User: An arginine near the end of a helix stands out at this site on the N-terminal domain of a TrmB transcription regulator from unclassified Candidatus Bathyarchaeota. The binder is a nanobody.

Target: MLYVKRGSGFCMPLSKFEALVLMALAREGPLTITGIRRHTGISPSAVYTAVRGLRVKGLVVEEQEKEFPFRRFITATEKGLKVAGLLRDVEKLLQGG

Starting nanobody: EVQLVESGGGLVQPGGSLRLSCAASGFTFKYAAMSWVRQAPGKGLEWVSYINWFDGTTNYADSVKGRFTISRDNSKNTLYLQMNSLRAEDTASYYCARGRRSYYILAVWGQGTLVTVSS

The two are predicted to dock like this:
Amino acid sequence: MLYVKRGSGFCMPLSKFEALVLMALAREGPLTITGIRRHTGISPSAVYTAVRGLRVKGLVVEEQEKEFPFRRFITATEKGLKVAGLLRDVEKLLQGG
Amino acid sequence: EVQLVESGGGLVQPGGSLRLSCAASGFTFKYAAMSWVRQAPGKGLEWVSYINWFDGTTNYADSVKGRFTISRDNSKNTLYLQMNSLRAEDTASYYCARGRRSYYILAVWGQGTLVTVSS
Repeated sequence: MLYVKRGSGFCMPLSKFEALVLMALAREGPLTITGIRRHTGISPSAVYTAVRGLRVKGLVVEEQEKEFPFRRFITATEKGLKVAGLLRDVEKLLQGG
Repeated sequence: EVQLVESGGGLVQPGGSLRLSCAASGFTFKYAAMSWVRQAPGKGLEWVSYINWFDGTTNYADSVKGRFTISRDNSKNTLYLQMNSLRAEDTASYYCARGRRSYYILAVWGQGTLVTVSS
């Protein structure tokens, strides 16, 4: 049995690509779509889809620079950073444990 | 509300040392990347140092490498900058900021703390 029904119900919290993108943003800070592709190595369409899913979940926002060249960045929200930190802690426990 | 309050500036002779502090509130400090930036009188902003929350990586501007050390204490929500071997060109108002300059949409800054290096 892969999950426990009582207490919270089970659902997969993030897709593989959503997790990769979120962890890249947590590690590097805000990134453009091109920056996310560079740090994750996944296709442009996969990045776009993952960013959209993360936005729906409230884990990232898009922000525009206030100064030239006015680039658009994907930025982890405070909730997104907390989720990334928890995922990092899980990874550490699995590796050390 | 996000607040950053710098302290520890003052007048010091060349070769001296100062330690700057930045008290943070209104956000989860332990999950925030933090920077120090400075502005010399009549000049633009210069990024000084950065510390990553995720893996603890630190980076410094070439002008301060080997003399300045950034650190943080997550239990006290405080960012530090230890400044040694101070030079006249280090005279500036020093600001802590959330984030890093290269990937940064304007974050909250404090009012700064003035460091004057003069004999």

How does it sit?

Model: Numbered sequentially along each chain, that arginine is the target's R27. The nanobody's CDR1 and CDR2 loops meet its helix and another spanning E78 to R88, while CDR3 reaches toward target P30. All structures and binding effects here are predictions and may be mistaken. Mutations are always in the nanobody.

User: What about Y31V with F54Y? In CDR1, Y31 packs on target L81 and K82. In CDR2, F54 rests on target M23, A26, R27 and R88, and its backbone hydrogen-bonds to R88.

Model: The variant is predicted to bind more weakly, and its placement is uncertain. Valine may be too short, or the added hydroxyl awkward to bury; the effects cannot be separated.

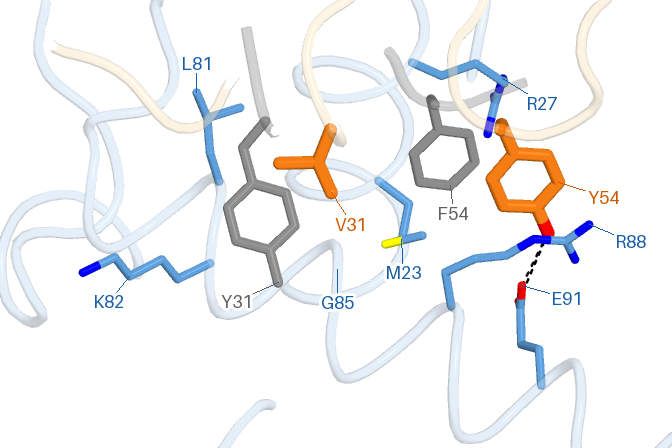
Y31V and F54Y near target M23, R27, L81 and R88, with old side chains gray, new ones orange and target residues blue. Dashes in these pictures mark polar contacts in a single prediction; the text goes by what most predictions agree on, which may be fewer bonds.

User: And W53Y? This CDR2 tryptophan lies against target A26, L81, G85 and R88 and hydrogen-bonds to the A26 backbone.

Model: Predicted affinity falls, with no reliable docking. Small alanine and glycine residues leave room for a broad ring, which tyrosine probably fills less well.

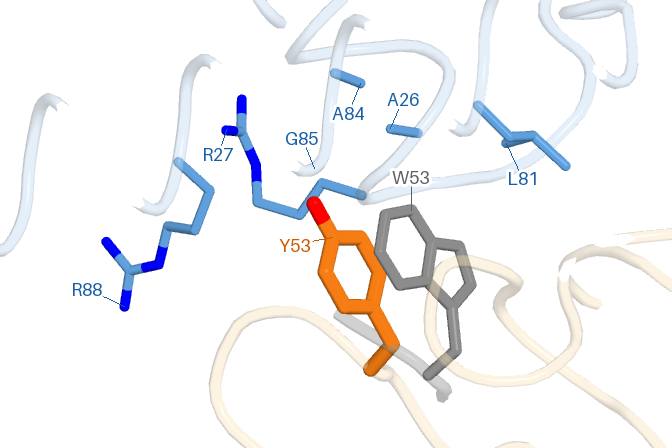
W53Y beside target A26, L81, G85 and R88.

User: Next door, N52 hydrogen-bonds to the backbone of target R27. What does N52H do?

Model: It lowers predicted affinity and leaves the binding mode unclear. Histidine can form hydrogen bonds too, but its ring may not fit the geometry of the compact amide.

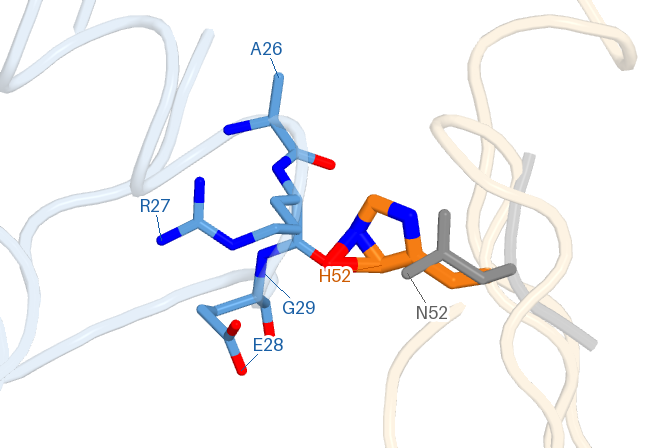
N52H near target A26, R27 and E28.

User: What if Y31R replaces the tyrosine lying on target L81 and K82?

Model: Weaker binding is predicted, without a trustworthy arrangement. A positive charge plausibly suits neither the nonpolar leucine nor the like-charged lysine.

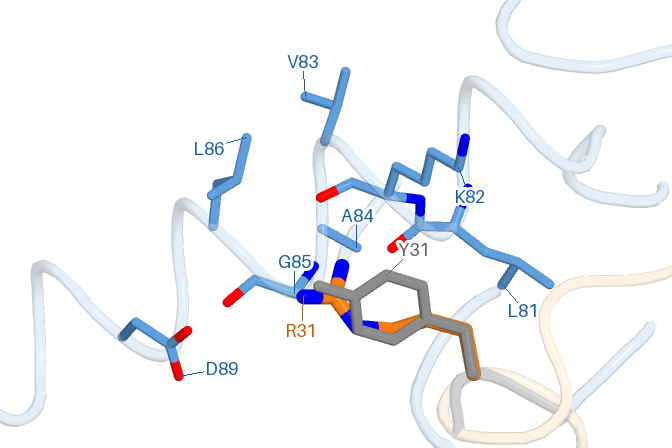
Y31R near target L81 and K82, overlaid on the earlier design's pose.

User: How about Y31M with F54A, changing the rings on target L81 and K82 and around M23 and R88?

Model: This pair is predicted to bind more weakly, and no dependable complex emerges. Alanine gives up most of phenylalanine's packing surface, a likely cost, though methionine could contribute.

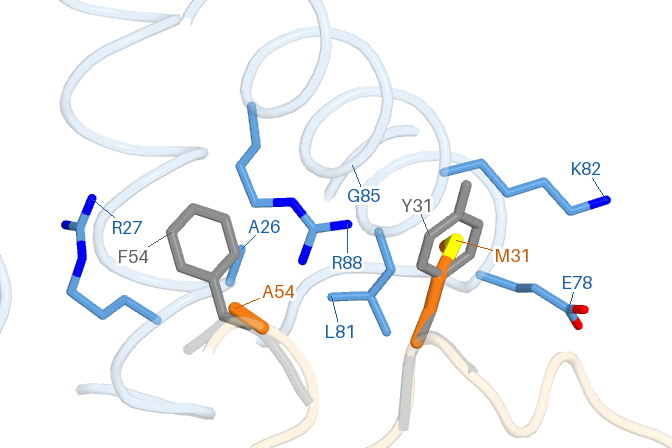
Y31M and F54A near target R27, L81, K82 and R88, overlaid on the earlier pose.

User: Consider T28S with I105V. In CDR1, T28 packs on target E78 and hydrogen-bonds to it through side chain and backbone. I105, in CDR3, has no lasting contact.

Model: Predicted affinity is about the same, so the start remains the incumbent, the best design so far. Serine keeps a hydrogen bond to E78, while V105 stays clear. The hydroxyl may be enough here.

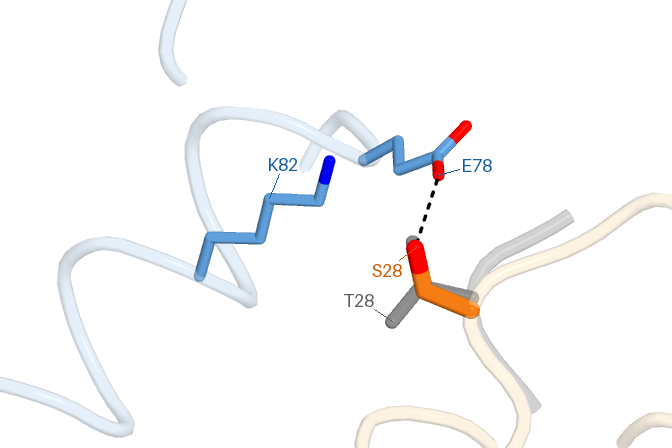
T28S beside target E78 and K82.

User: And I105A alone, shrinking that noncontacting side chain further?

Model: Predicted binding hardly changes. Alanine makes no stable contact either, suggesting that bulk here matters little.

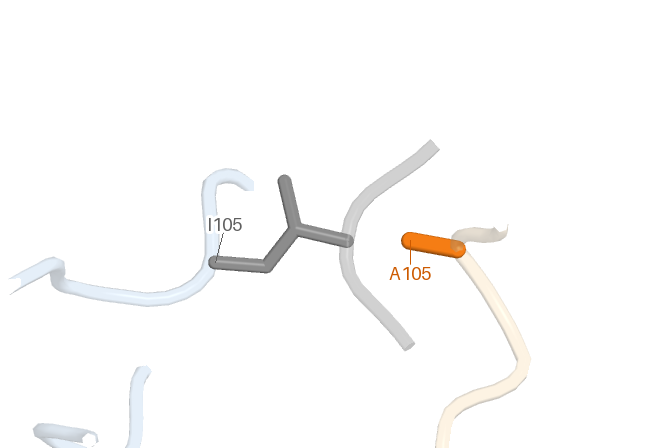
I105A, with the old binder overlaid on the new pose and no target residue near enough to draw.

User: What about Y103Q with I105K? In CDR3, Y103 packs on target P30, L31 and F73, while I105 stays off the target.

Model: The variant is predicted to bind more tightly and becomes the incumbent. Q103 only grazes P30, and K105 finds no steady partner. The contacts do not explain the gain, and neither mutation can be credited alone.

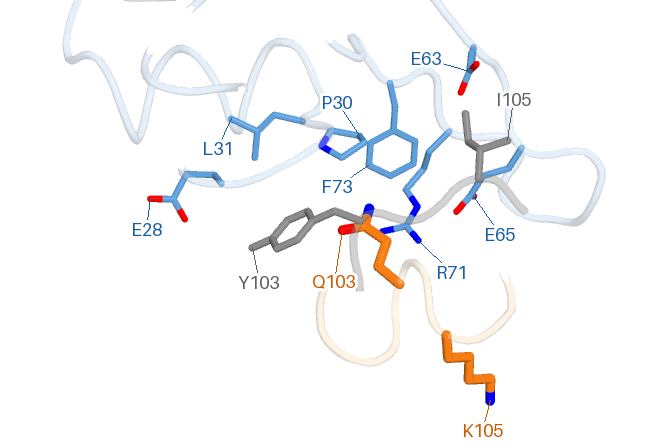
Y103Q and I105K near target P30, L31, E65 and F73.

User: A33, in CDR1, has no regular contact with the target. What happens with A33H?

Model: Predicted affinity rises sharply, and this becomes the incumbent. H33 hydrogen-bonds to the backbone of target A26 and R27. Carbonyls at a helix end often lack partners, and histidine appears to reach them where alanine cannot.

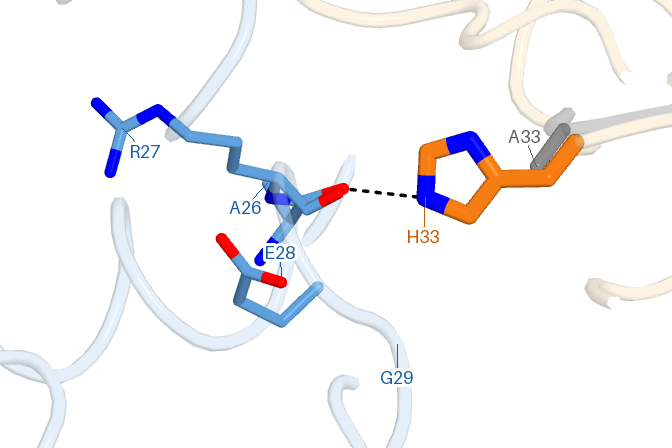
A33H beside target A26, R27, E28 and G29.

User: How does Y31L with K105M fare? Y31 still packs on target L81 and K82, and K105 now brushes target E65.

Model: Predicted affinity holds roughly level, and the incumbent stays. Leucine covers the same residues, so an aromatic ring seems unnecessary. M105 has no lasting contact, and a backbone hydrogen bond from the nanobody's W53 to target R88 disappears.

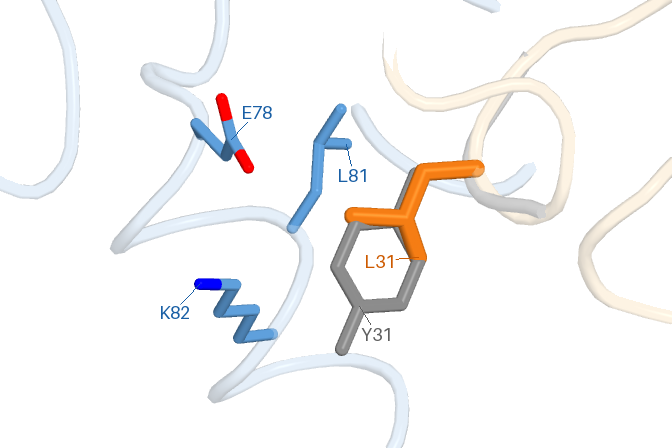
Y31L against target L81 and K82.

User: And H33L, replacing the histidine bonded to the target's A26 and R27 backbone?

Model: It is predicted to bind much more weakly. L33 only skims target R27, E28 and G29, and W53 loses its backbone bond to R88. Nanobody Q103 and L106 gain packing on target P30 and F73, respectively, without compensating. Leucine probably puts nonpolar bulk against backbone groups that need polar partners.

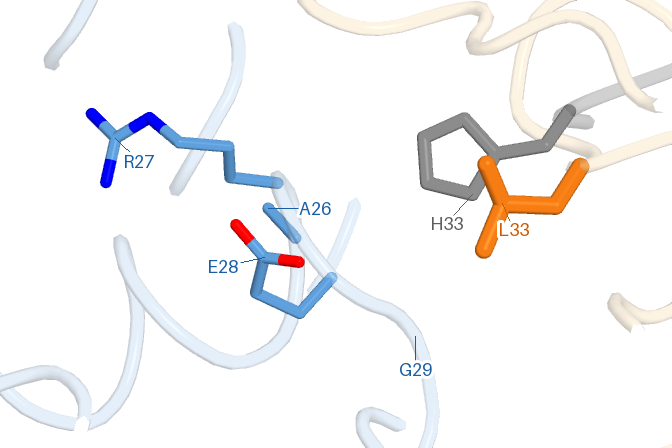
H33L near target A26, R27, E28 and G29.

User: What about Y31L, Y50E, T58I and A107T together? Y31 lies on target L81 and K82, and CDR2's Y50 grazes R27. T58 in CDR2 and A107 in CDR3 lack steady contacts.

Model: Tighter binding is predicted, so all four carry forward in the new incumbent. The leucine keeps the packing on L81 and K82; the others make no persistent contact. E50 might complement target R27's charge at a distance, but the contacts leave the gain unexplained.

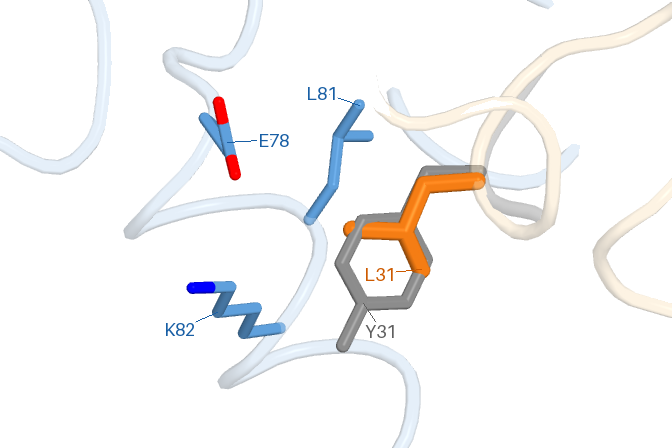
Y31L beside target E78, L81 and K82.

User: H33 now packs on target R27 as well as bonding to the A26 and R27 backbone. What does H33S do?

Model: Predicted affinity is essentially unchanged, and the incumbent keeps histidine. Serine has no steady contact, so those bonds are dispensable in this background. Perhaps a small polar group leaves the backbone accessible to water, whereas leucine shields it.

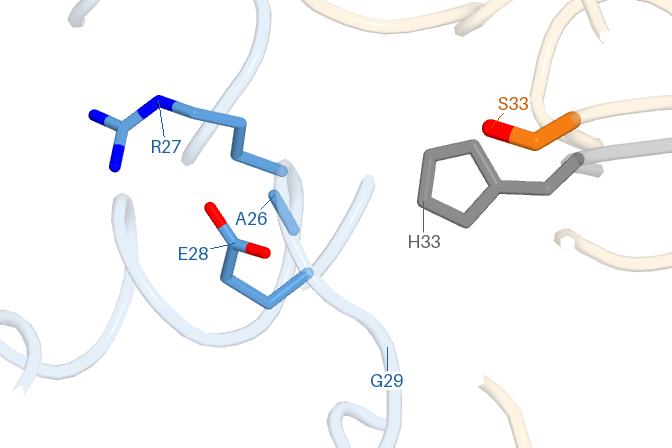
H33S near target A26, R27 and E28.

User: Take H33L, N52G, D55W and R100Y. H33 and N52 bond to the target backbone at R27, and CDR2's D55 packs on that arginine. CDR3's R100 packs on target E28, forms a salt bridge with it and bonds to its backbone.

Model: Predicted affinity falls steeply, and the nanobody cannot be placed with confidence. Stripping so many polar partners from the helix end is a likely cause, though H33L alone is already costly in an earlier background.

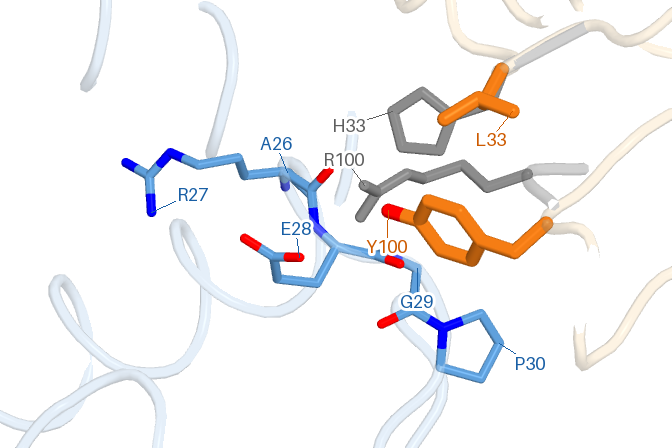
H33L and R100Y near target A26, R27 and E28, overlaid on the earlier pose.

User: And N52A, F54L, D55Y and R100K? N52 and D55 meet target R27, R100 pairs with E28, and F54 covers M23, A26, R27, A84 and R88.

Model: This variant is predicted to bind far more weakly. The nanobody shifts, A52 loses the hydrogen bond, L54 keeps its contacts except A84, and H33 stops packing on R27. Y55 packs on target R88 and bonds to E91, while K100 retains the salt bridge and bonds to the R27 backbone. The new contacts apparently cannot offset the disturbed fit, but no single mutation can be blamed.

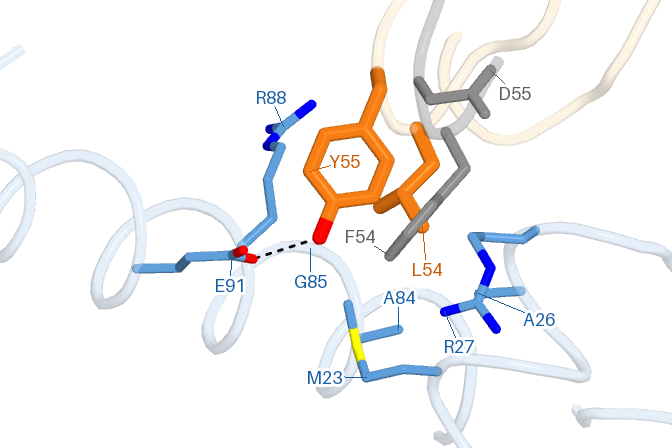
F54L and D55Y near target M23, R27, A84, R88 and E91.

User: What of D55L with L106F? D55 rests on target R27, and CDR3's L106 lightly touches target E65.

Model: Predicted affinity falls. L55 still packs on R27, but H33 no longer does, and F106 has no stable contact. Losing a negative charge beside the arginine may matter, although L106F could share the cost.

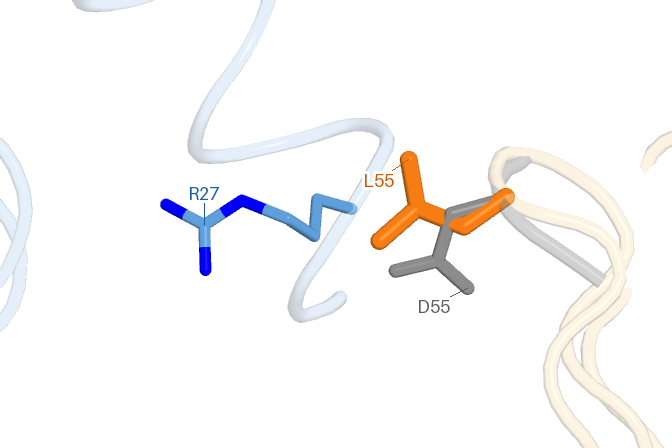
D55L beside target R27.

User: How about N52R, W53F, D55L and R100I? N52 and D55 contact target R27, W53 packs on A26, L81 and G85, and R100 pairs with E28.

Model: Much weaker binding is predicted, with no credible placement. The set brings a positive charge near R27, shrinks the ring and removes the salt bridge; any of these could contribute.

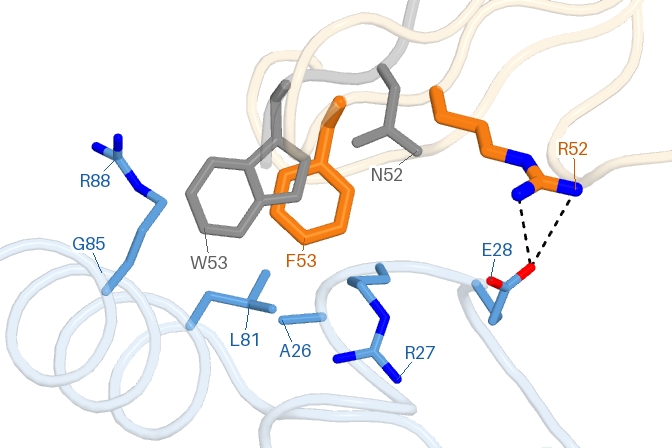
N52R and W53F near target A26, R27, L81 and G85.

User: Which design comes out best overall?

Model: The incumbent carrying Y31L, A33H, Y50E, T58I, Y103Q, I105K and A107T. It is predicted to bind far more tightly than the start, with a confidently modelled interface.

Final nanobody: EVQLVESGGGLVQPGGSLRLSCAASGFTFKLAHMSWVRQAPGKGLEWVSEINWFDGTINYADSVKGRFTISRDNSKNTLYLQMNSLRAEDTASYYCARGRRSQYKLTVWGQGTLVTVSS

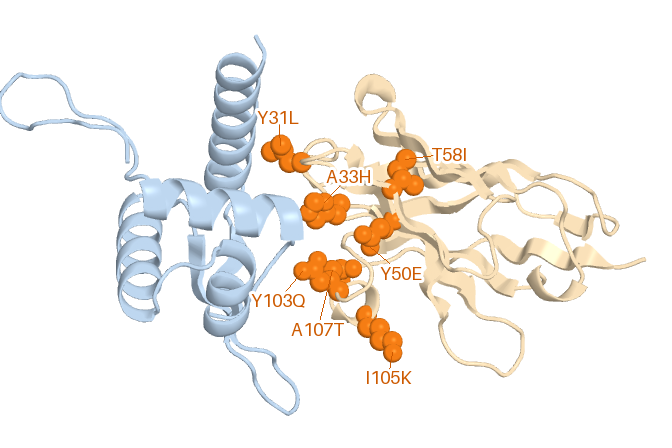
The whole final complex, with the target pale blue, the nanobody pale orange and side chains that differ from the start as orange spheres.

User: So what does this target want from a binder?

Model: The predictions favor nonpolar packing across the two helices. Tryptophan at nanobody position 53 covers target A26, L81 and G85, and tyrosine or leucine at 31 covers L81 and K82. Phenylalanine at 54 spans M23 to R88, though it is only ever changed alongside other residues.

Around target A26 to E28, they favor polar partners: asparagine at nanobody position 52 and histidine at 33, with serine comparable in the final background. Aspartate at 55 and arginine at 100 complement target R27 and E28, although their individual contributions are not isolated. Threonine or serine at 28 supplies a hydroxyl for target E78.

They disfavor leucine at 33, arginine at 31, histidine at 52, tyrosine at 53, and replacing several partners of the helix end at once.